Interviewer: The target is 3-oxoacyl-[acyl-carrier-protein] reductase, with this sequence: MDLDFKDKVIIVTGGAQGIGKSISEEFARRKAKIVIFDVKEEVLAETQKELSSYSLVDSFLVDVTDFSQVEDTVKKVIDKHSRVDILVNNAGITKDNIILRLSEEEWDKVLAVNLKGAFNCTKAVIKFMLKQKEGVIINISSIIGLRGNIGQANYAASKAGLIAFTKSVAREVGSRNIRVNAVAPGFIMTKMTQDLPEKIKNKMLEDIALKRFGKPQEVAGVVLFLASSLASYVTGQVFVVDGGLV

The starting binder is a 72-residue minibinder: MTDEEFYPHATRALRLIRNYGDKEDQKEADKLHQFMLKVAYTGDKKLFKEFKKKARKLAKKYGLDEEFFERH

A model of the two together, with the target as the first chain:
């Protein structure tokens, strides 16, 4: 049992930046064949070029809310690689507002990307994983899906829904050796958190047992574990990666 | 920015200050959140201008103004 991903075919949605890029990079460094779905064309091309130094990396401009695009692109992946071993549903957005001011559009958009997008990608790959009798799906949730946050009713609902979705799919497909788990990150180092005023950052750290923000690579590490044979008896579970915040 | 665009920025700034600001500023952010709710349910444009001015002042004290959120 080890972290051996050589020649595994891995789809990472939202894989061109942030946590998704770190996940894509850590798999690529372990010689996986990486397929990145994203909607930001320039960032996507830049990330593909960078990560191609480690392994075979493909990229596709894919709106995960559009099932036909997702299905067609997964068919291209299968045509090239004959399989999909791992799906990481990481694509996500926020559209924050207080409940009284939260528009139907802001609600629909967040649920469409964060929840329906994961459903679309899962549905598109699952028939191949069922035939393979092998597969891993990892859904990137959030601690906000566990506890909520002021001004984030839509985001919290989408991330909580992703947890329930994880559990339901895991129960359905486990007999075909397909594992489905969620990762719920806490405060992770980003450009925004780096630029926060020092007083704010220091106060946030008081709530974190490890007294620091997590790194994107630390989220990726848990994803790698869950995707590996080290997690062969782990399915239907939620892994909080938050330094002891919640 | 439009009035509608201000609510998301104010929500994000006041949330951070309410949770992580200095103790007195946490209290002010909570009061401004309550004021924001009142402004939102009444639709009063004059109250909105007052709320916006106070929220901007507190947000700017913390470097969490509209420009910060537009950058990120």
């Amino acid at each position: 049992m080890d972290l051996d991903f050589k020649d595994k075919v891995i789809i990472v949605t939202g894989g061109a930046q942030g946590i998704g890029k770190s996940i894509s990079e850590e798999f690529a460094r372990r010689k996986a064949k990486i397929v990145i779905f994203d909607v930001k064309e320039e960032v996507l091309a830049e990330t593909q070029k960078e990560l191609s130094s480690y392994s075979l990396v493909d990229s596709f401009l894919v709106d995960v809310t559009d099932f036909s695009q997702v299905e067609d692109t997964v068919k291209k992946v299968i045509d090239k690689h004959s399989r999909v071993d791992i799906l990481v549903n990481n694509a996500g957005i926020t559209k924050d507002n207080i409940i009284l001011r939260l528009s139907e559009e802001e609600w629909d958009k967040v649920l469409a990307v964060n929840l329906k997008g994961a459903f679309n990608c899962t549905k598109a790959v699952i028939k191949f994983m069922l035939k393979q009798k092998e597969g891993v799906i990892i859904n990137i949730s959030s601690i906000i899906g566990l506890r909520g946050n002021i001004g984030q009713a839509n985001y919290a609902a989408s991330k909580a829904g992703l947890i329930a979705f994880t559990k339901s799919v895991a129960r359905e497909v486990g007999s075909r050796n397909i594992r489905v788990n969620a990762v719920a990150p806490g405060f992770i180092m980003t450009k925004m958190t780096q630029d926060l005023p020092e007083k704010i950052k220091n106060k946030m750290l008081e709530d974190i047992a490890l007294k620091r923000f997590g790194k994107p690579q630390e989220v990726a590490g848990v994803v790698l574990f869950l995707a590996s044979s080290l997690a062969s008896y782990v399915t239907g579970q939620v892994f909080v990666v938050d330094g002891g915040l919640v | 920015m439009t009035d509608e665009e201000f609510y998301p920025h104010a929500t994000r700034a006041l949330r951070l200050i309410r949770n992580y600001g200095d103790k007195e500023d946490q209290k002010e952010a909570d009061k401004l959140h309550q004021f924001m709710l009142k402004v939102a349910y009444t639709g009063d444009k004059k109250l909105f201008k007052e709320f916006k001015k106070k929220a901007r002042k507190l947000a700017k004290k913390y470097g969490l103004d509209e420009e910060f959120f537009e950058r990120h």

Where does it sit?

Designer: Its first two helices meet the target's D96 to R101 stretch, and the first also reaches the loop around target I150. Binder Y20 and the C-terminal region cover a largely hydrophobic surface that includes target F187, M192, L196, I200 and M204. All structures and changes in binding described here come from computation, not measurement.

Interviewer: Each candidate is compared with the parent, the best design up to that point. What does M36->R do?

Designer: Predicted binding is sharply reduced. Binder M36, in helix 2, rests against target I98, and with arginine the complex cannot be modelled reliably. A charge is probably hard to accommodate against that hydrophobic side chain.

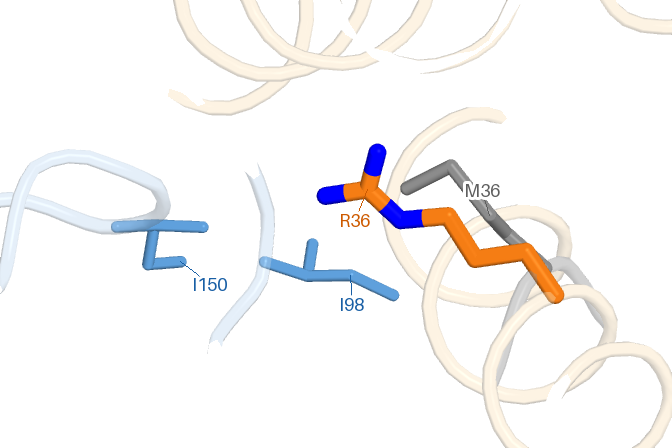
M36->R near target I98 and I150, with the old side chain gray, the new one orange and target residues blue. In every panel, a dashed line is a polar contact in that particular model; the discussion ignores those that don't recur across predictions.

Interviewer: And Y7->S, in helix 1?

Designer: It ranks much lower, with no dependable placement on the target. The parent's tyrosine lies against target R101. Serine is presumably too small to replace the broad surface that a ring offers an arginine.

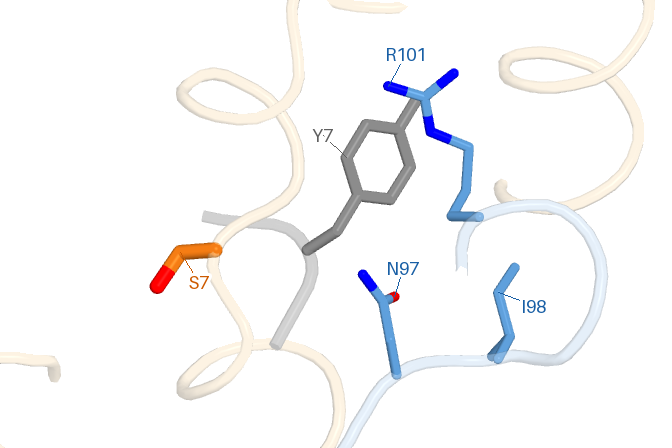
Y7->S beside target N97, I98 and R101.

Interviewer: What about R15->V + H72->Y?

Designer: The pair is computed to be unfavorable. Binder R15, in helix 1, forms a salt bridge with target D96, hydrogen-bonds to the I150 backbone and touches I150 and Q152. Valine keeps only the nonpolar contact with I150. At the binder's C-terminus, tyrosine preserves the histidine's contacts with target K191, M192 and D195. That points to losing the arginine as the cost, though neither replacement is tested alone.

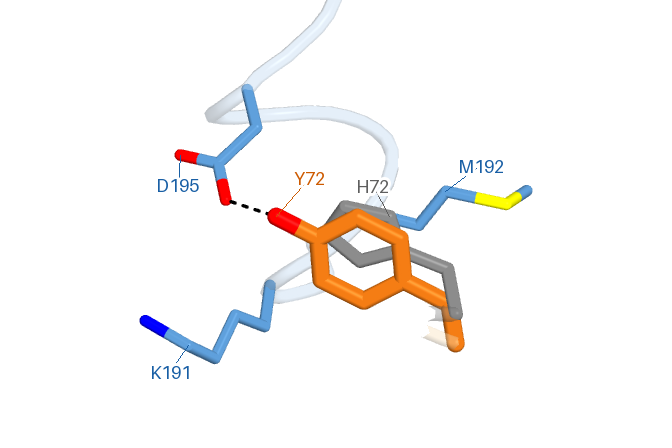
H72->Y with target K191, M192 and D195.

Interviewer: How does Y7->R + L16->Y fare?

Designer: Predicted binding drops steeply, and the binder's position becomes uncertain. The ring against target R101 gives way to a like charge, while binder L16, which only grazes target L196 and I200 from helix 1, gains bulk. Repulsion or crowding could be responsible.

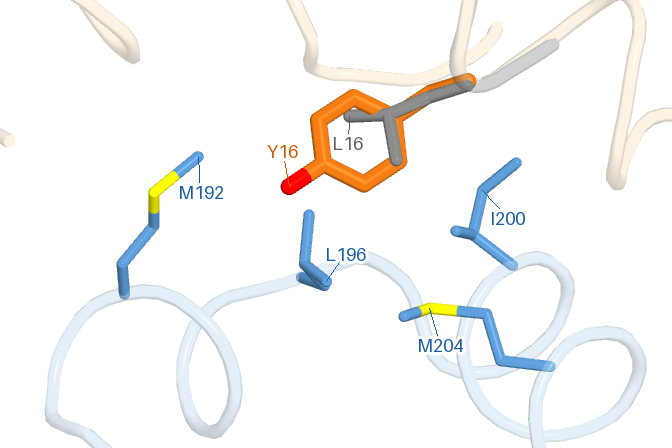
L16->Y among target M192, L196, I200 and M204.

Interviewer: What happens with Y62->E, in helix 3?

Designer: Predicted binding is improved, and this becomes the parent. The tyrosine leans on target I200, whereas glutamate only brushes P197 and I200. Binder L64 now reaches I200, and binder E4 loses its salt bridge to target R101. Removing the ring may let the leucine settle in, but the contacts do not clearly explain the gain.

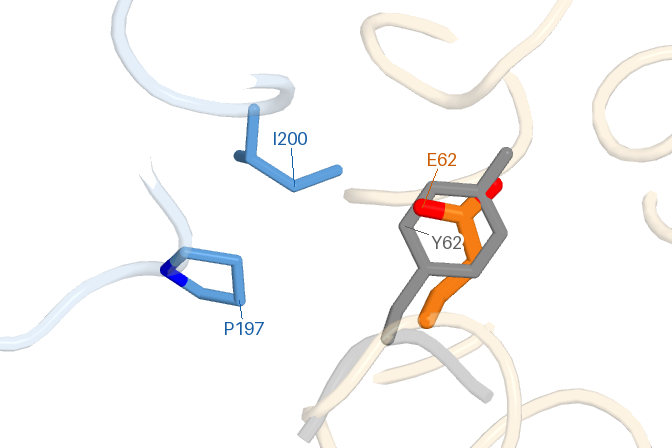
Y62->E near target P197 and I200.

Interviewer: With E62 in place, what of Y7->M + P8->L + A40->L?

Designer: That candidate ranks far lower and yields no trustworthy complex. In the parent, binder Y7 meets target R101, P8 meets N97, and A40, in helix 2, sits against L100 and R101. Losing the ring or enlarging the small residues could disrupt this patch, but the effects cannot be separated.

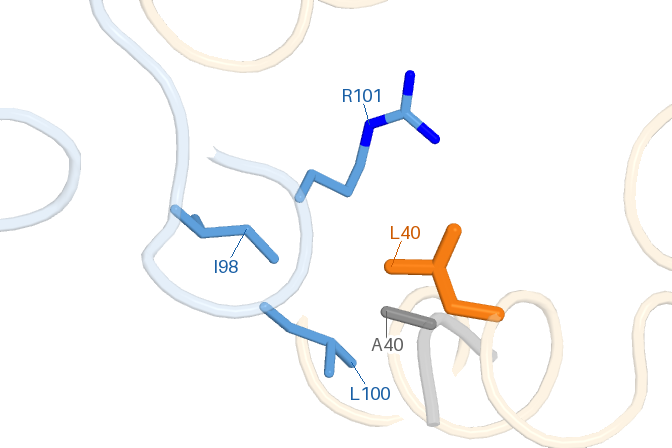
A40->L facing target I98, L100 and R101.

Interviewer: And E4->D, early in helix 1?

Designer: Predicted binding is essentially unchanged, so the parent stays. The glutamate makes only marginal contact with target R101, and aspartate forms a salt bridge with it. Such a bridge may be worth little if water competes for both charges.

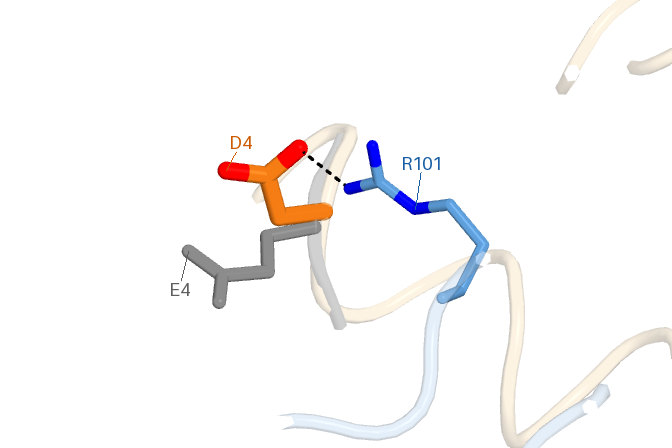
E4->D next to target R101.

Interviewer: What does F68->H do in helix 4?

Designer: It ranks lower. Phenylalanine covers target M192, D195 and L196, while histidine merely skims the last two. Binder F69 and H72 also lose hold of M192, and binder E67 ends up near the like-charged target D195. The smaller, more polar ring seems to loosen this whole end.

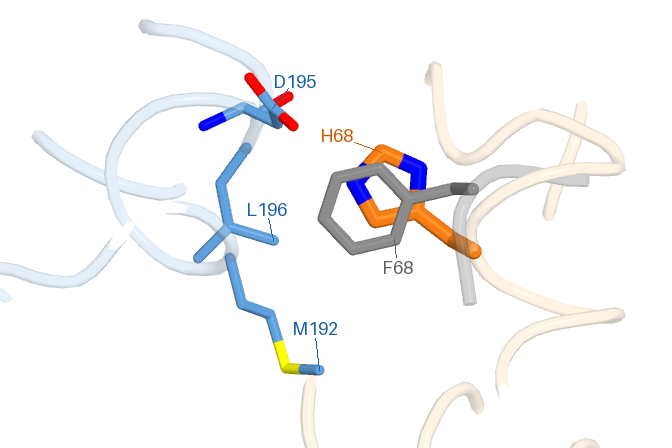
F68->H with target M192, D195 and L196.

Interviewer: What about R15->W?

Designer: This is computed to be strongly unfavorable. Tryptophan touches target N149 and I150 and hydrogen-bonds to N149, but gives up the D96 salt bridge and the bond to the I150 backbone. Binder R12 also parts from D96, and R18 from I150. Together with the valine candidate, this suggests that arginine's reach and charge matter more than hydrophobic surface here.

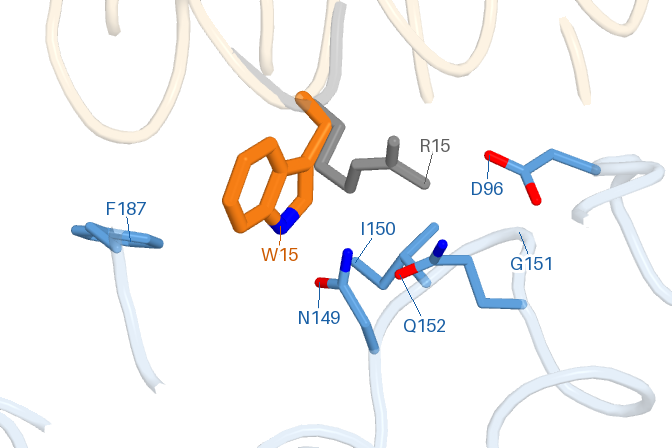
R15->W among target D96, N149, I150, Q152 and F187.

Interviewer: And T11->Q, also in helix 1?

Designer: Predicted binding is greatly reduced. Threonine nestles against target I98, whereas glutamine reaches for G151 and bonds to the I150 backbone. Binder E4 regains its salt bridge, but P8, R12 and R15 lose packing against target N97, D96 and I150, respectively. The longer side chain apparently buys its hydrogen bond at the expense of the helix's fit.

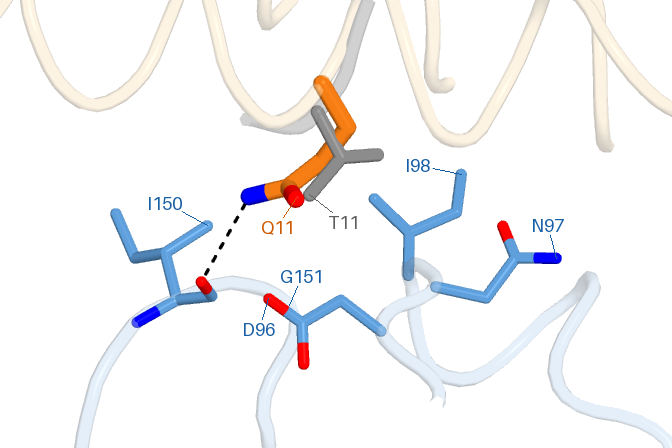
T11->Q with target D96, N97, I98, I150 and G151.

Interviewer: How about A40->L + Y41->F + L64->Y?

Designer: It ranks much lower, without a credible bound arrangement. Binder A40 adjoins target L100 and R101, Y41 is only just in reach of L100, and L64, in a loop, fits against P197 and I200. Leucine at 40 now appears in two strongly disfavored candidates, so crowding there is plausible, though unproven.

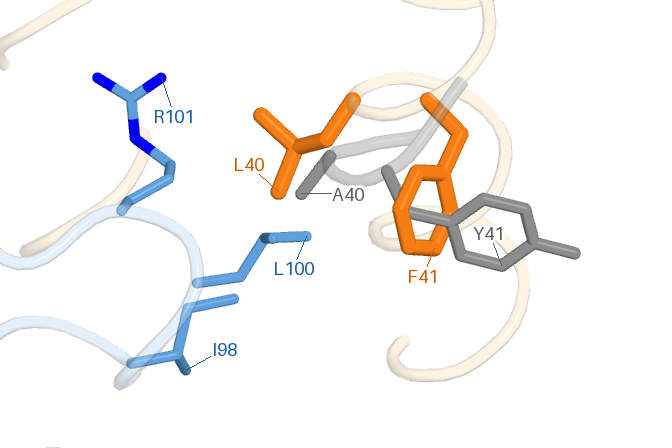
A40->L + Y41->F near target I98, L100 and R101.

Interviewer: What comes of Y20->L + F69->W?

Designer: A large fall in predicted binding, with the docking left unresolved. Binder Y20, in helix 1, spans target F187, I200, K203 and M204, and F69, in helix 4, touches M192. Leucine may underfill the first site, or tryptophan may overfill the second.

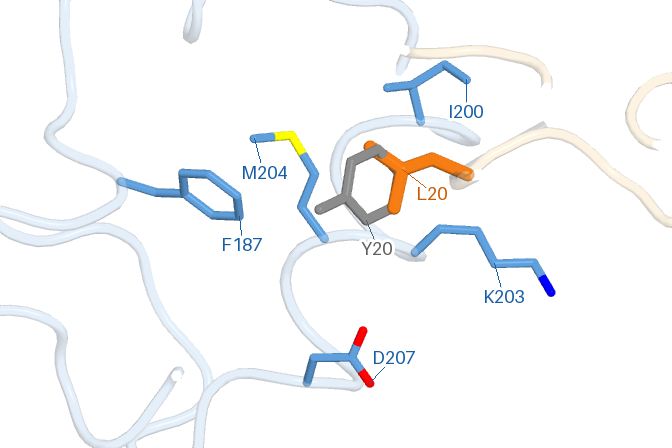
Y20->L among target F187, I200, K203, M204 and D207.

Interviewer: And P8->S + N19->K, both in helix 1?

Designer: This is computed to be favorable and becomes the parent. Serine trades proline's contact with target N97 for a hydrogen bond to the D96 backbone. Lysine, replacing an asparagine with no lasting partner, forms a salt bridge with target D207 despite the nearby positive R147. Binder E4 now bonds to target N97 and R101, and T11 reaches I150 as R18 leaves it. Either new polar pairing could help, as could removing a proline from the helix.

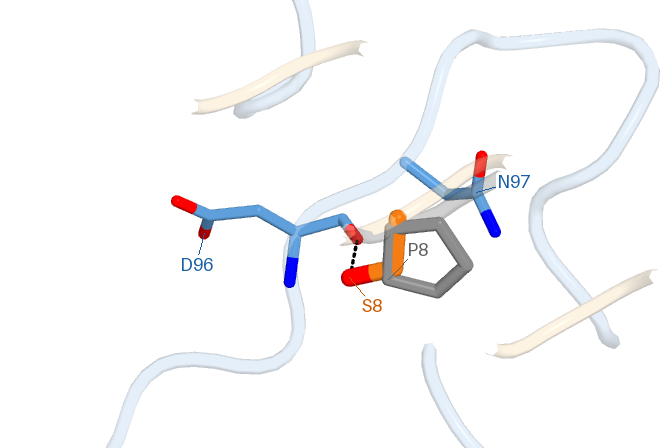
P8->S beside target D96 and N97.

Interviewer: On that parent, what does E4->D + H9->F + R12->K do?

Designer: It ranks higher, and all three replacements are carried forward. Binder D4 keeps the backbone hydrogen bond with target N97 and the R101 salt bridge, and K12 lies against D96 as the arginine does. Neither residue at binder position 9 engages the target consistently. The contacts leave the gain unexplained, and E4->D alone is neutral in the earlier parent.

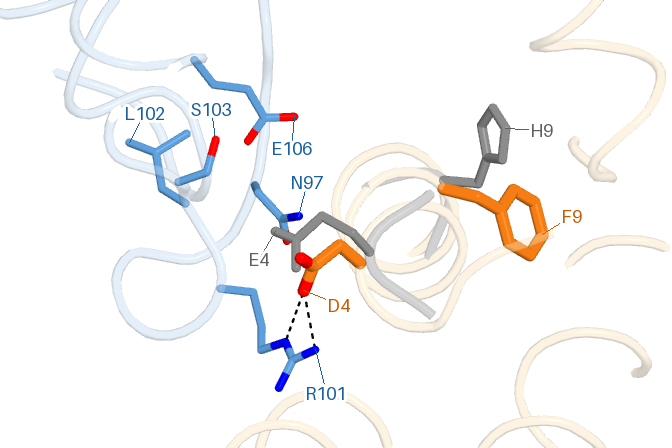
E4->D + H9->F with target N97, R101, L102, S103 and E106.

Interviewer: What about G21->I + D22->W?

Designer: Predicted binding is heavily reduced, and no reliable pose emerges. In the parent these loop residues are at the fringe, G21 near target I200 and K203, and D22 near K199. The turn after helix 1 may need glycine's flexibility, or may lack room for the added bulk.

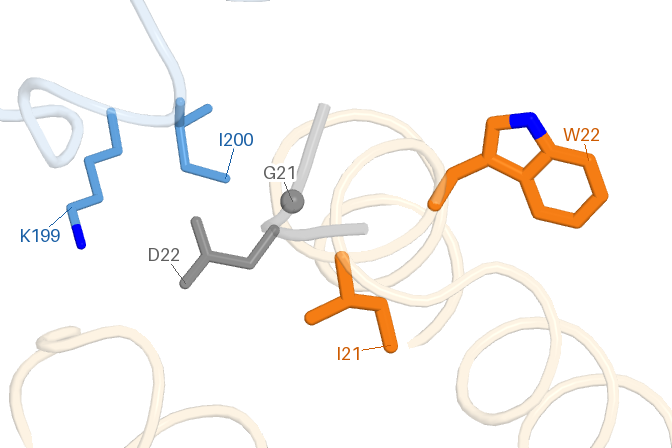
G21->I + D22->W laid onto the parent's pose, near target K199 and I200.

Interviewer: Which design comes out best overall?

Designer: The one carrying E4->D + P8->S + H9->F + R12->K + N19->K + Y62->E. It ranks far above the start, with a confidently predicted interface: MTDDEFYSFATKALRLIRKYGDKEDQKEADKLHQFMLKVAYTGDKKLFKEFKKKARKLAKKEGLDEEFFERH

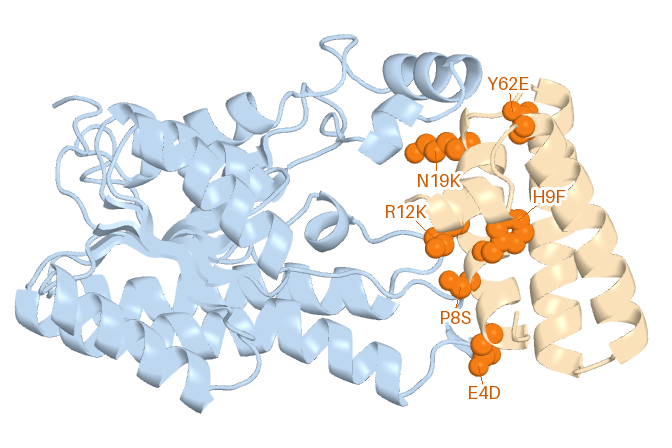
The final complex, with the target pale blue, the binder pale orange and side chains that differ from the start as orange spheres.

Interviewer: What does this target want from a binder?

Designer: Around target I98 and R101, the predictions favor an aromatic ring at binder position 7, a compact threonine at 11 and a nonpolar methionine at 36, probably with a small residue at 40. They favor arginine at 15, linking target D96 to the I150 backbone. On the hydrophobic surface they favor F68 over a more polar ring, with Y20, L64 and F69 completing the cover and Y62 giving way to glutamate.

Serine at 8 and lysine at 19 are favored as a pair, bonding to target D96 and D207, and either acidic residue serves at 4. The predictions argue against putting a charge at 36, shrinking 7, lengthening 11, making 15 hydrophobic or loading the 21–22 loop with bulk. A new hydrogen bond is not expected to pay when it displaces the contacts around it.